# Designing a nanobody against a YCII-related domain

The nanobody covers a patch where a helical surface meets an exposed β-strand. The target is a YCII-related domain-containing protein from core chlorophytes. Every structure and binding effect described here is inferred by computation, not observed in an experiment.

Target sequence: MASAAAAPPPTKYFLLEYKYVPDILEKRGPFRAAHIEGAKKQAEAGKMVLGGAFGESPEGALFVFRDTTAEEVEKFVQADPYVQNGLVPSWKIKPYAVVVGPHA

Starting nanobody: QVQLQESGGGLVQAGGSLRLSCAASEHPSSSYLLGWFRQAPGKEREFVAAIFVSSGNAYYADSVKGRFTISRDNAKRTQYLQMSSLKPEDTAVYYCAATRVTGGGWTVEGWSYWGQGTQVTVSS

Predicted structure:
């Protein structure tokens, strides 16, 4: 029988997507340093592959977590001063299957 | 599957207080966000308040800050909305809601479980 035990277990990834308020650039100032520091700690721990804003305004943010659980990403959301202070009217956490690229 | 049931709505004079209750069919886990929304006649359902089960941190719409308090009693599987200094503008059907933190926020589309609503009418 071909054994899947010879292959390492797949790395678990999660996407965290934020939707920002339309006036995020006007409002984020008091919270931005702590927000970025929280993301940097995740990256330094090997838990965040990418984190960035998207869209022209920007519209939102996308964070790619790895080697973690949905519950740990939930803790990141709850601790984020952007969420705590109303800058993120909605967010989603989704499992993410990486099939191509240097992280596959 | 969480089922939610509100109670405590009614008629109250402006300046008065009410406490709404919402019983859940199951204990919400620490990965839940609990909340209240309201819908006035002819308007869209709007966010009122939310609380994270894990931390107890609460968030409020600007229109109710300082007047409303969301809380929970996990032993009784119940969340509450204490409403004070009520205004005629607070007249609405109030809905309790719950969702996993995996998809949350202050708009209706992030919420998975809803009660049937309880009417609050604030007379002038």
């Amino acid at each position: 029988m071909a054994s899947a035990a010879a292959a390492p277990p797949p790395t678990k990834y999660f996407l965290l997507e934020y939707k920002y308020v339309p006036d995020i650039l006007e409002k984020r100032g008091p919270f931005r340093a702590a927000h970025i520091e929280g993301a940097k700690k995740q990256a330094e721990a090997g838990k965040m592959v990418l984190g960035g804003a998207f869209g022209e305004s920007p519209e939102g943010a996308l964070f790619v977590f790895r080697d973690t659980t949905a519950e740990e990403v939930e803790k990141f959301v709850q601790a984020d001063p952007y969420v705590q202070n109303g800058l993120v009217p909605s967010w989603k956490i989704k499992p993410y299957a990486v099939v191509v690229g240097p992280h596959a | 599957q969480v089922q939610l049931q509100e109670s405590g709505g009614g008629l109250v004079q402006a300046g008065g207080s009410l406490r709404l209750s919402c019983a859940a069919s199951e204990h919400p886990s620490s990965s839940y966000l609990l909340g209240w929304f309201r819908q006035a006649p002819g308007k869209e359902r709007e966010f009122v308040a939310a609380i994270f089960v894990s931390s107890g941190n609460a968030y409020y719409a600007d229109s109710v800050k300082g007047r409303f308090t969301i809380s929970r009693d996990n032993a009784k599987r119940t969340q509450y909305l204490q409403m004070s200094s009520l205004k005629p503008e607070d007249t609405a059907v109030y809905y309790c809601a719950a969702t996993r933190v995996t998809g949350g926020g202050w708009t209706v589309e992030g919420w998975s479980y809803w009660g049937q609503g309880t009417q609050v009418t604030v007379s002038s």

Numbering runs sequentially along each chain, without an antibody scheme. The binder's CDR3 loop forms backbone hydrogen bonds with target Pro89, Trp91 and Ile93, while CDR2 meets target Gln78 and Gln84. Each design is compared with the working design, the best so far, which is initially the starting nanobody.

## The strand edge and neighbouring loops

Design 1. Binder Gly105, in CDR3, brushes target Pro89, Ser90 and Trp91. What happens on changing glycine 105 to threonine?

Prediction: The design ranks far lower, with no reliable binding arrangement. Glycine needs little room and adopts backbone angles that other residues resist, and either property may matter here.

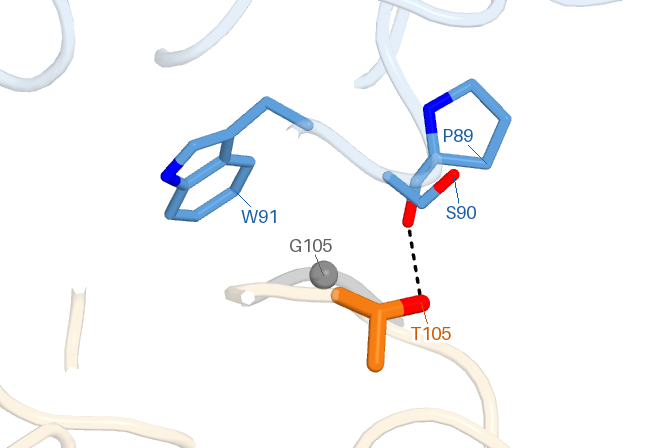
Glycine 105 to threonine beside target Pro89, Ser90 and Trp91, with old side chains in gray, new ones in orange and target residues in blue. In every panel, a dashed line is a polar contact in that particular model; the text goes by what most predictions agree on, which may be fewer bonds.

Design 2. Binder Ser30, in CDR1, has no lasting contact with the target. What does serine 30 to glutamate do?

Prediction: The mutation is predicted to be tolerated, ranking about the same, and is not kept. Glutamate finds no consistent partner either, which probably explains the indifference, although binder Thr102 stops packing against target Ile93.

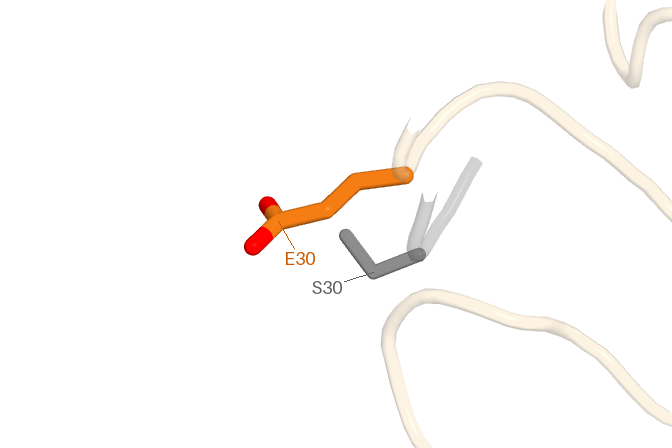
Serine 30 to glutamate, with no target residue near enough to draw.

Design 3. Binder Ser54, in CDR2, hydrogen-bonds to target Gln78, and Gly105 skims the strand. How does serine 54 to tryptophan fare alongside glycine 105 to arginine?

Prediction: Predicted affinity falls sharply, and the complex cannot be modelled with confidence. Both mutations add considerable bulk, so either could crowd the interface.

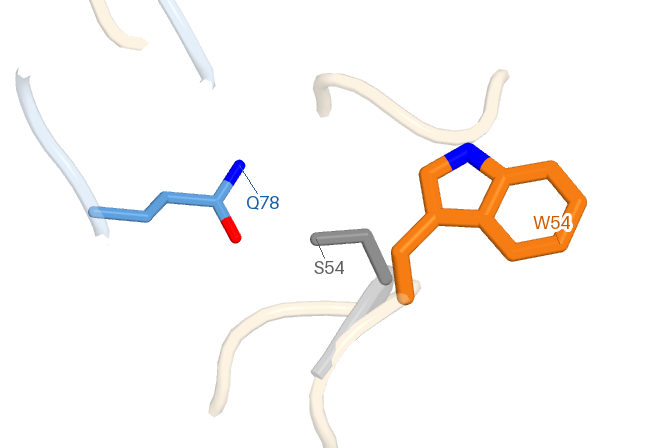
Serine 54 to tryptophan near target Gln78, overlaid on the working design's pose.

Design 4. Binder Phe52, in CDR2, rests against target Gln78 and Trp91, and Gly104, in CDR3, shares a backbone hydrogen bond with Trp91. What follows from phenylalanine 52 to methionine with glycine 104 to lysine?

Prediction: The pair is predicted to be severely damaging, leaving the nanobody's placement uncertain. Losing the flat ring could loosen the packing, or lysine could disturb the backbone pairing.

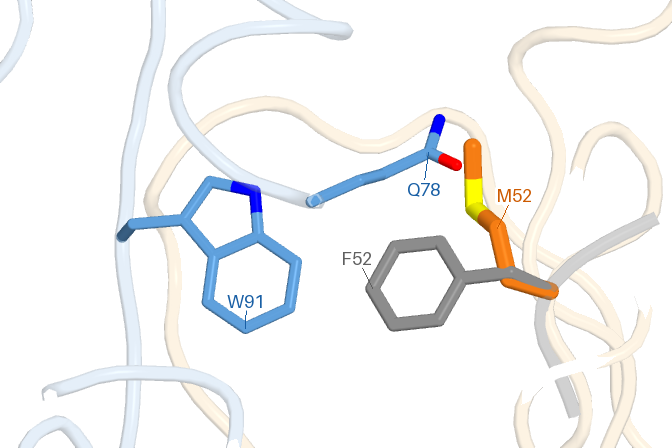
Phenylalanine 52 to methionine near target Gln78 and Trp91, overlaid on the working design's pose.

Design 5. Binder Gly105 still lies lightly against target Pro89, Ser90 and Trp91. What about glycine 105 to proline?

Prediction: This design ranks much lower and finds no convincing fit. Proline and threonine both take more space and restrict the backbone, suggesting a shared difficulty.

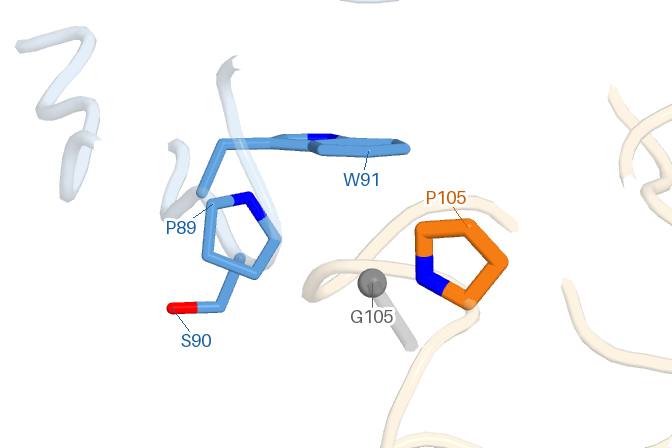
Glycine 105 to proline beside target Pro89, Ser90 and Trp91.

## The CDR2 face and the CDR3 backbone

Design 6. Binder Phe52 contacts target Gln78 and Trp91. What is the effect of phenylalanine 52 to asparagine on its own?

Prediction: Predicted affinity falls steeply, and no dependable complex emerges. A small polar amide probably cannot replace the broad nonpolar surface that phenylalanine offers the target's tryptophan.

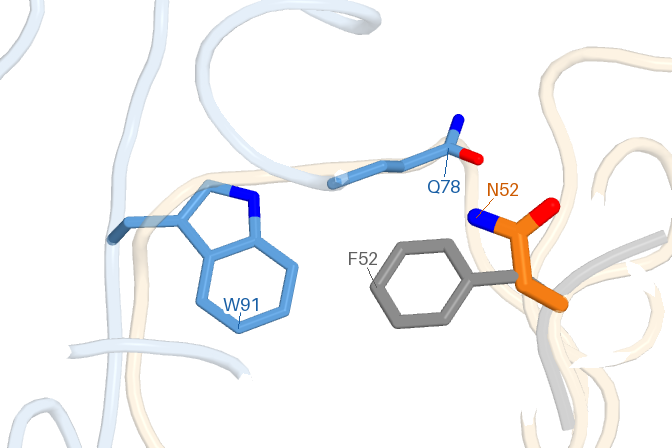
Phenylalanine 52 to asparagine near target Gln78 and Trp91, overlaid on the working design's pose.

Design 7. In CDR3, binder Arg100 has no regular target partner, while Gly104 pairs with the backbone of target Trp91. How do arginine 100 to phenylalanine and glycine 104 to glutamate perform together?

Prediction: They rank far lower, with the binding mode unresolved. Position 104 is the more obvious suspect because it lies against the strand, but Arg100 might support the loop's shape.

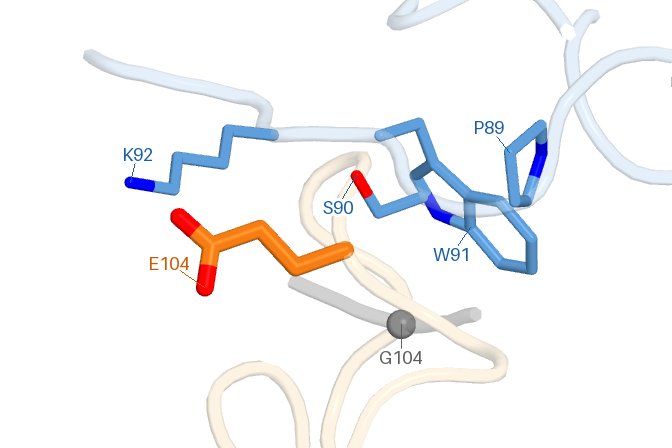
Glycine 104 to glutamate near target Pro89, Ser90, Trp91 and Lys92, overlaid on the working design's pose.

Design 8. Binder Thr102, in CDR3, packs against target Ile93 and bonds to its backbone, continuing the pairing of Gly104 with target Trp91. What comes of threonine 102 to isoleucine plus glycine 104 to threonine?

Prediction: The combination is predicted to be very damaging, and no trustworthy pose results. Three different replacements of Gly104 now accompany large losses, which suggests a need for glycine, though each comes with another mutation.

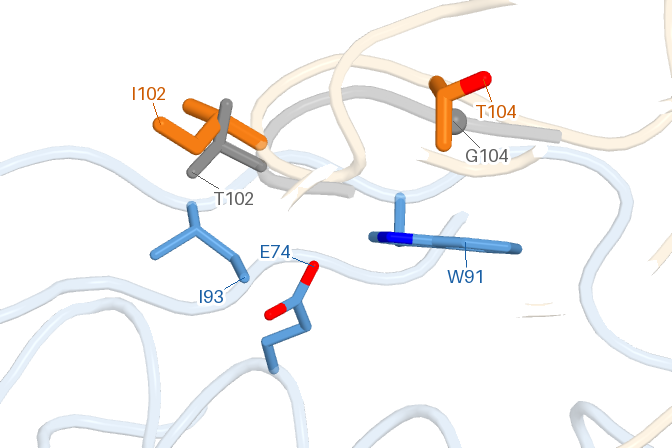
Threonine 102 to isoleucine and glycine 104 to threonine, with target Glu74, Trp91 and Ile93.

Design 9. Binder Tyr59, in CDR2, leans on target Gln84. Where does tyrosine 59 to aspartate lead?

Prediction: The design ranks far lower and cannot be placed reliably. Aspartate is short and charged, so it probably loses the ring's packing while being costly to shield from water.

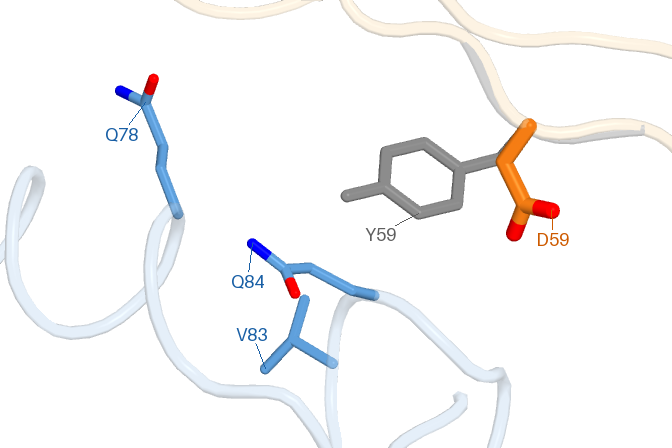
Tyrosine 59 to aspartate near target Gln78, Val83 and Gln84, overlaid on the working design's pose.

## CDR3 between target Pro89 and Lys92

Design 10. Binder Trp106, in CDR3, packs against target Val83 and Pro89 and hydrogen-bonds to Pro89 backbone to backbone. What happens with tryptophan 106 to threonine?

Prediction: Predicted affinity rises greatly, and this becomes the working design. Threonine gives up the packing but keeps the backbone bond. Elsewhere, binder Ser31 gains a hydrogen bond to target Glu74, binder Asn57 bonds to the backbone of target Gln78, and binder Tyr59 reaches target Trp91. Removing the bulky ring may let the other loops settle closer.

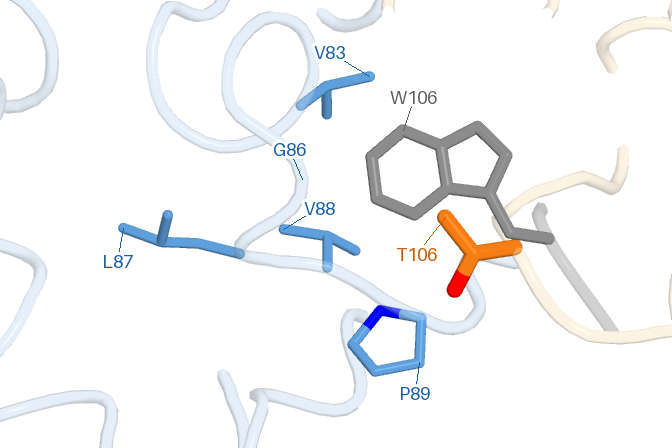
Tryptophan 106 to threonine among target Val83, Gly86, Leu87, Val88 and Pro89.

Design 11. Binder Gly103, in CDR3, only grazes target Trp91 and Lys92. How does glycine 103 to glutamine compare?

Prediction: It ranks higher and joins Thr106 in the working design. Glutamine makes the same faint contacts, so these do not explain the gain. It may favor an extended backbone suited to strand pairing.

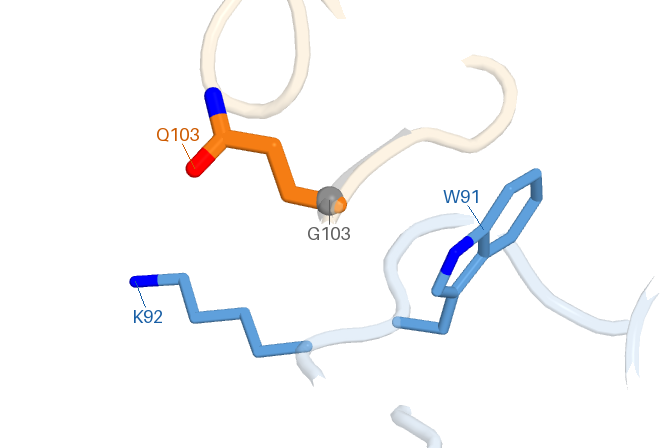
Glycine 103 to glutamine beside target Trp91 and Lys92.

Design 12. Binder Ala58, in CDR2, is just within reach of target Gln84, and Thr106 bonds to the backbone of target Pro89. What results from alanine 58 to proline with threonine 106 to valine?

Prediction: The design ranks much lower. Pro58 still skims Gln84, and Val106 keeps the backbone bond while adding packing on Pro89, so the contacts do not account for the loss. Proline may strain CDR2, or threonine's hydroxyl may matter.

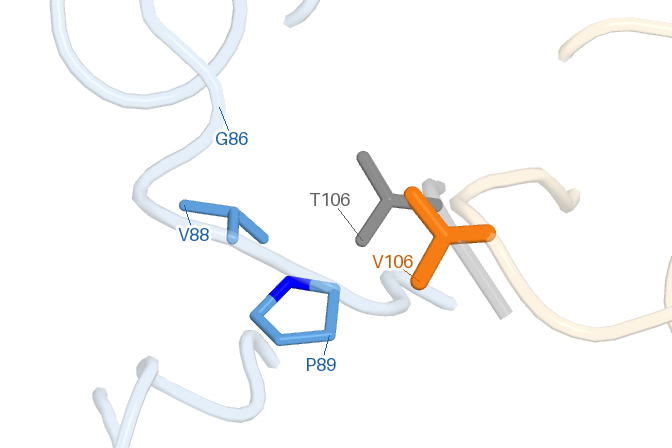
Threonine 106 to valine near target Gly86, Val88 and Pro89.

Design 13. Binder Gln103 brushes target Trp91 and Lys92, and Thr107, also in CDR3, shares a backbone hydrogen bond with target Pro89. What do glutamine 103 to histidine and threonine 107 to tyrosine do?

Prediction: Predicted affinity falls heavily, and the docking becomes uncertain. Either new ring could upset the loop's fit along the strand.

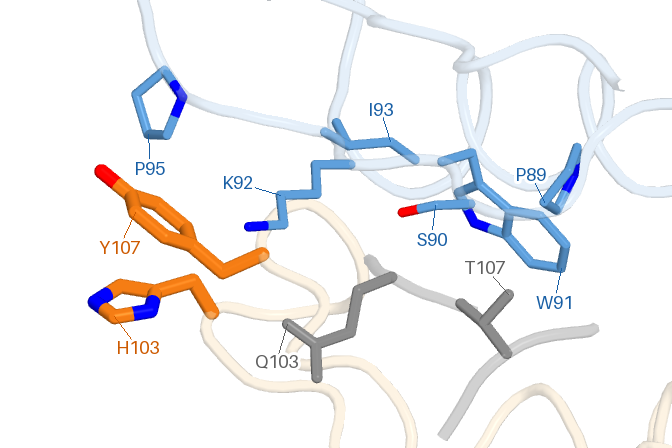
Threonine 107 to tyrosine and glutamine 103 to histidine along target Pro89 to Ile93, overlaid on the working design's pose.

Design 14. Binder Gly105 now lightly touches target Val88 as well as Pro89, Ser90 and Trp91. In this setting, how does glycine 105 to glutamate fare?

Prediction: It is predicted to be strongly damaging, with no credible bound arrangement. The apparent need for glycine survives the mutations at 103 and 106.

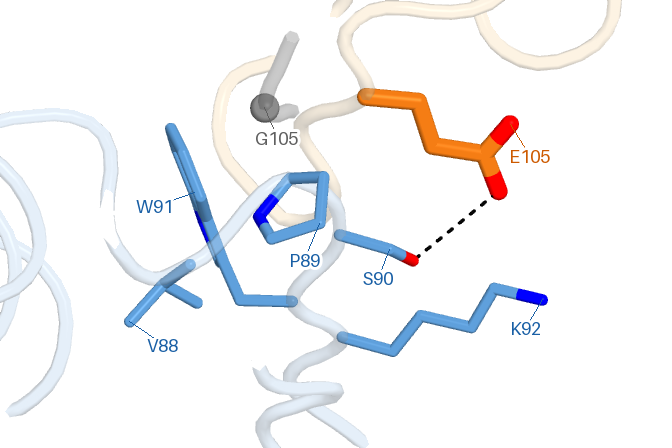
Glycine 105 to glutamate beside the target stretch from Val88 to Lys92.

## CDR1 and the surrounding contacts

Design 15. Binder Leu33, in CDR1, packs against target Trp91, and Gly105 skims target Val88 through Trp91. What is the effect of leucine 33 to methionine with glycine 105 to serine?

Prediction: The pair ranks far lower. Met33 still meets Trp91, and Ser105 even hydrogen-bonds to the backbone of target Pro89. Given the other results at 105, losing glycine plausibly costs more than this bond returns, though methionine may contribute.

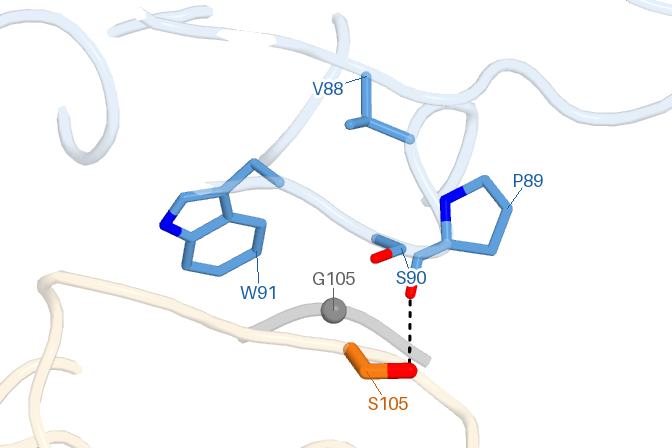
Glycine 105 to serine beside target Val88, Pro89, Ser90 and Trp91.

Design 16. Binder Gln103 makes only glancing contact with target Trp91 and Lys92. What about glutamine 103 to tyrosine?

Prediction: Predicted affinity falls a long way. Tyrosine packs against Lys92, so the loss is not evident from the contacts. Together with the histidine design, this hints that a rigid ring suits the position less than a flexible polar chain.

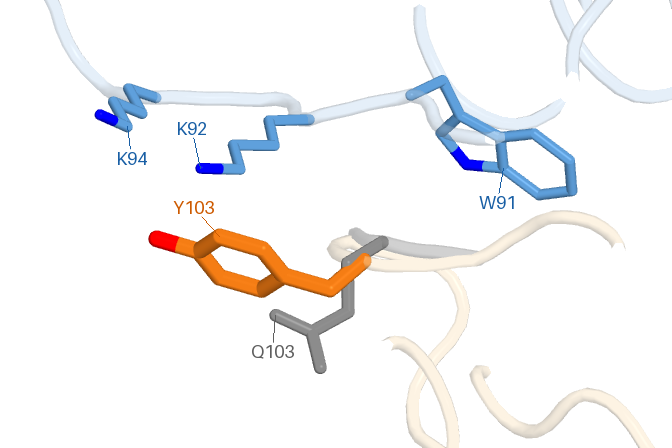
Glutamine 103 to tyrosine near target Trp91, Lys92 and Lys94.

Design 17. Binder Ser31, in CDR1, hydrogen-bonds to target Glu74, while Ala58 lies at the margin of target Gln84. How do serine 31 to arginine and alanine 58 to threonine perform?

Prediction: The pair is predicted to be advantageous, and both mutations are kept. Arg31 forms a salt bridge with Glu74 and packs against target Glu71, while Thr58 remains marginal. A positive charge on this acidic helix is a plausible cause, but neither mutation is tried alone.

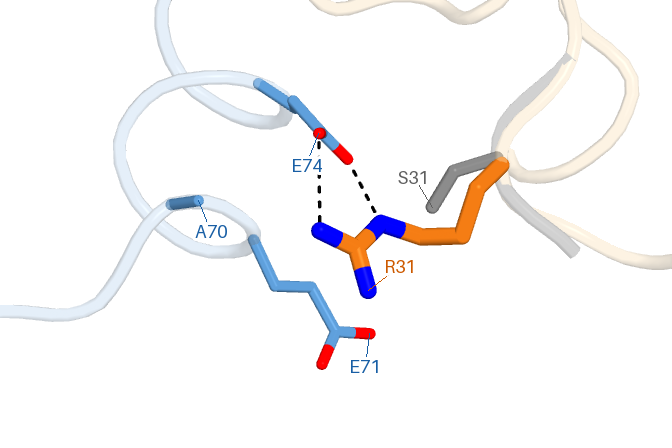
Serine 31 to arginine beside target Ala70, Glu71 and Glu74.

## What this target wants from a binder

Design 17 is the best overall. It carries Arg31, Thr58, Gln103 and Thr106, ranks far higher than the starting nanobody, and has a confidently modelled interface.

Final nanobody: QVQLQESGGGLVQAGGSLRLSCAASEHPSSRYLLGWFRQAPGKEREFVAAIFVSSGNTYYADSVKGRFTISRDNAKRTQYLQMSSLKPEDTAVYYCAATRVTQGGTTVEGWSYWGQGTQVTVSS

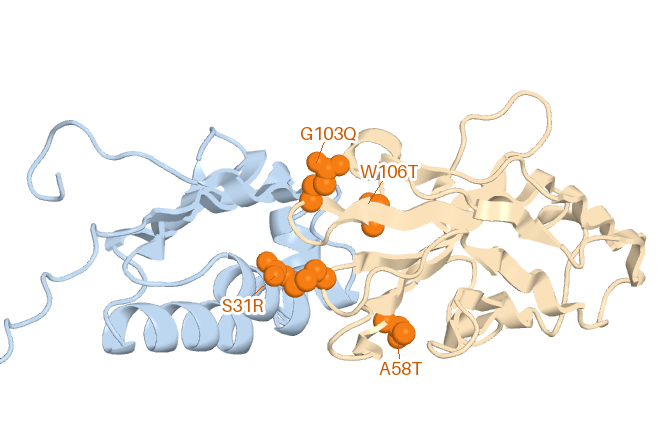
The final complex, with the target in pale blue, the binder in pale orange and side chains that differ from the start as orange spheres.

The predictions favor a CDR3 that pairs closely with the target's backbone: binder Thr102 with Ile93, Gly104 with Trp91, and Thr106 and Thr107 with Pro89. They favor glycine at 105 and, less certainly, at 104, with flexible, polar glutamine at 103 and compact threonine at 106.

Target Trp91 is the hub for nonpolar packing, contacted by binder Leu33, Phe52 and Tyr59, and the predictions favor keeping both rings. On the helical side, binder Ser55 and Asn57 hydrogen-bond to target Gln78, binder Val101 rests against target Glu74, and the long, positive Arg31 complements target Glu71 and Glu74.

The predictions argue against any side chain at 105, small polar replacements at 52 or 59, tyrosine at 103 and tryptophan at 106. An extra local contact is no guarantee of higher predicted affinity if the backbone or neighbouring loops fit less well.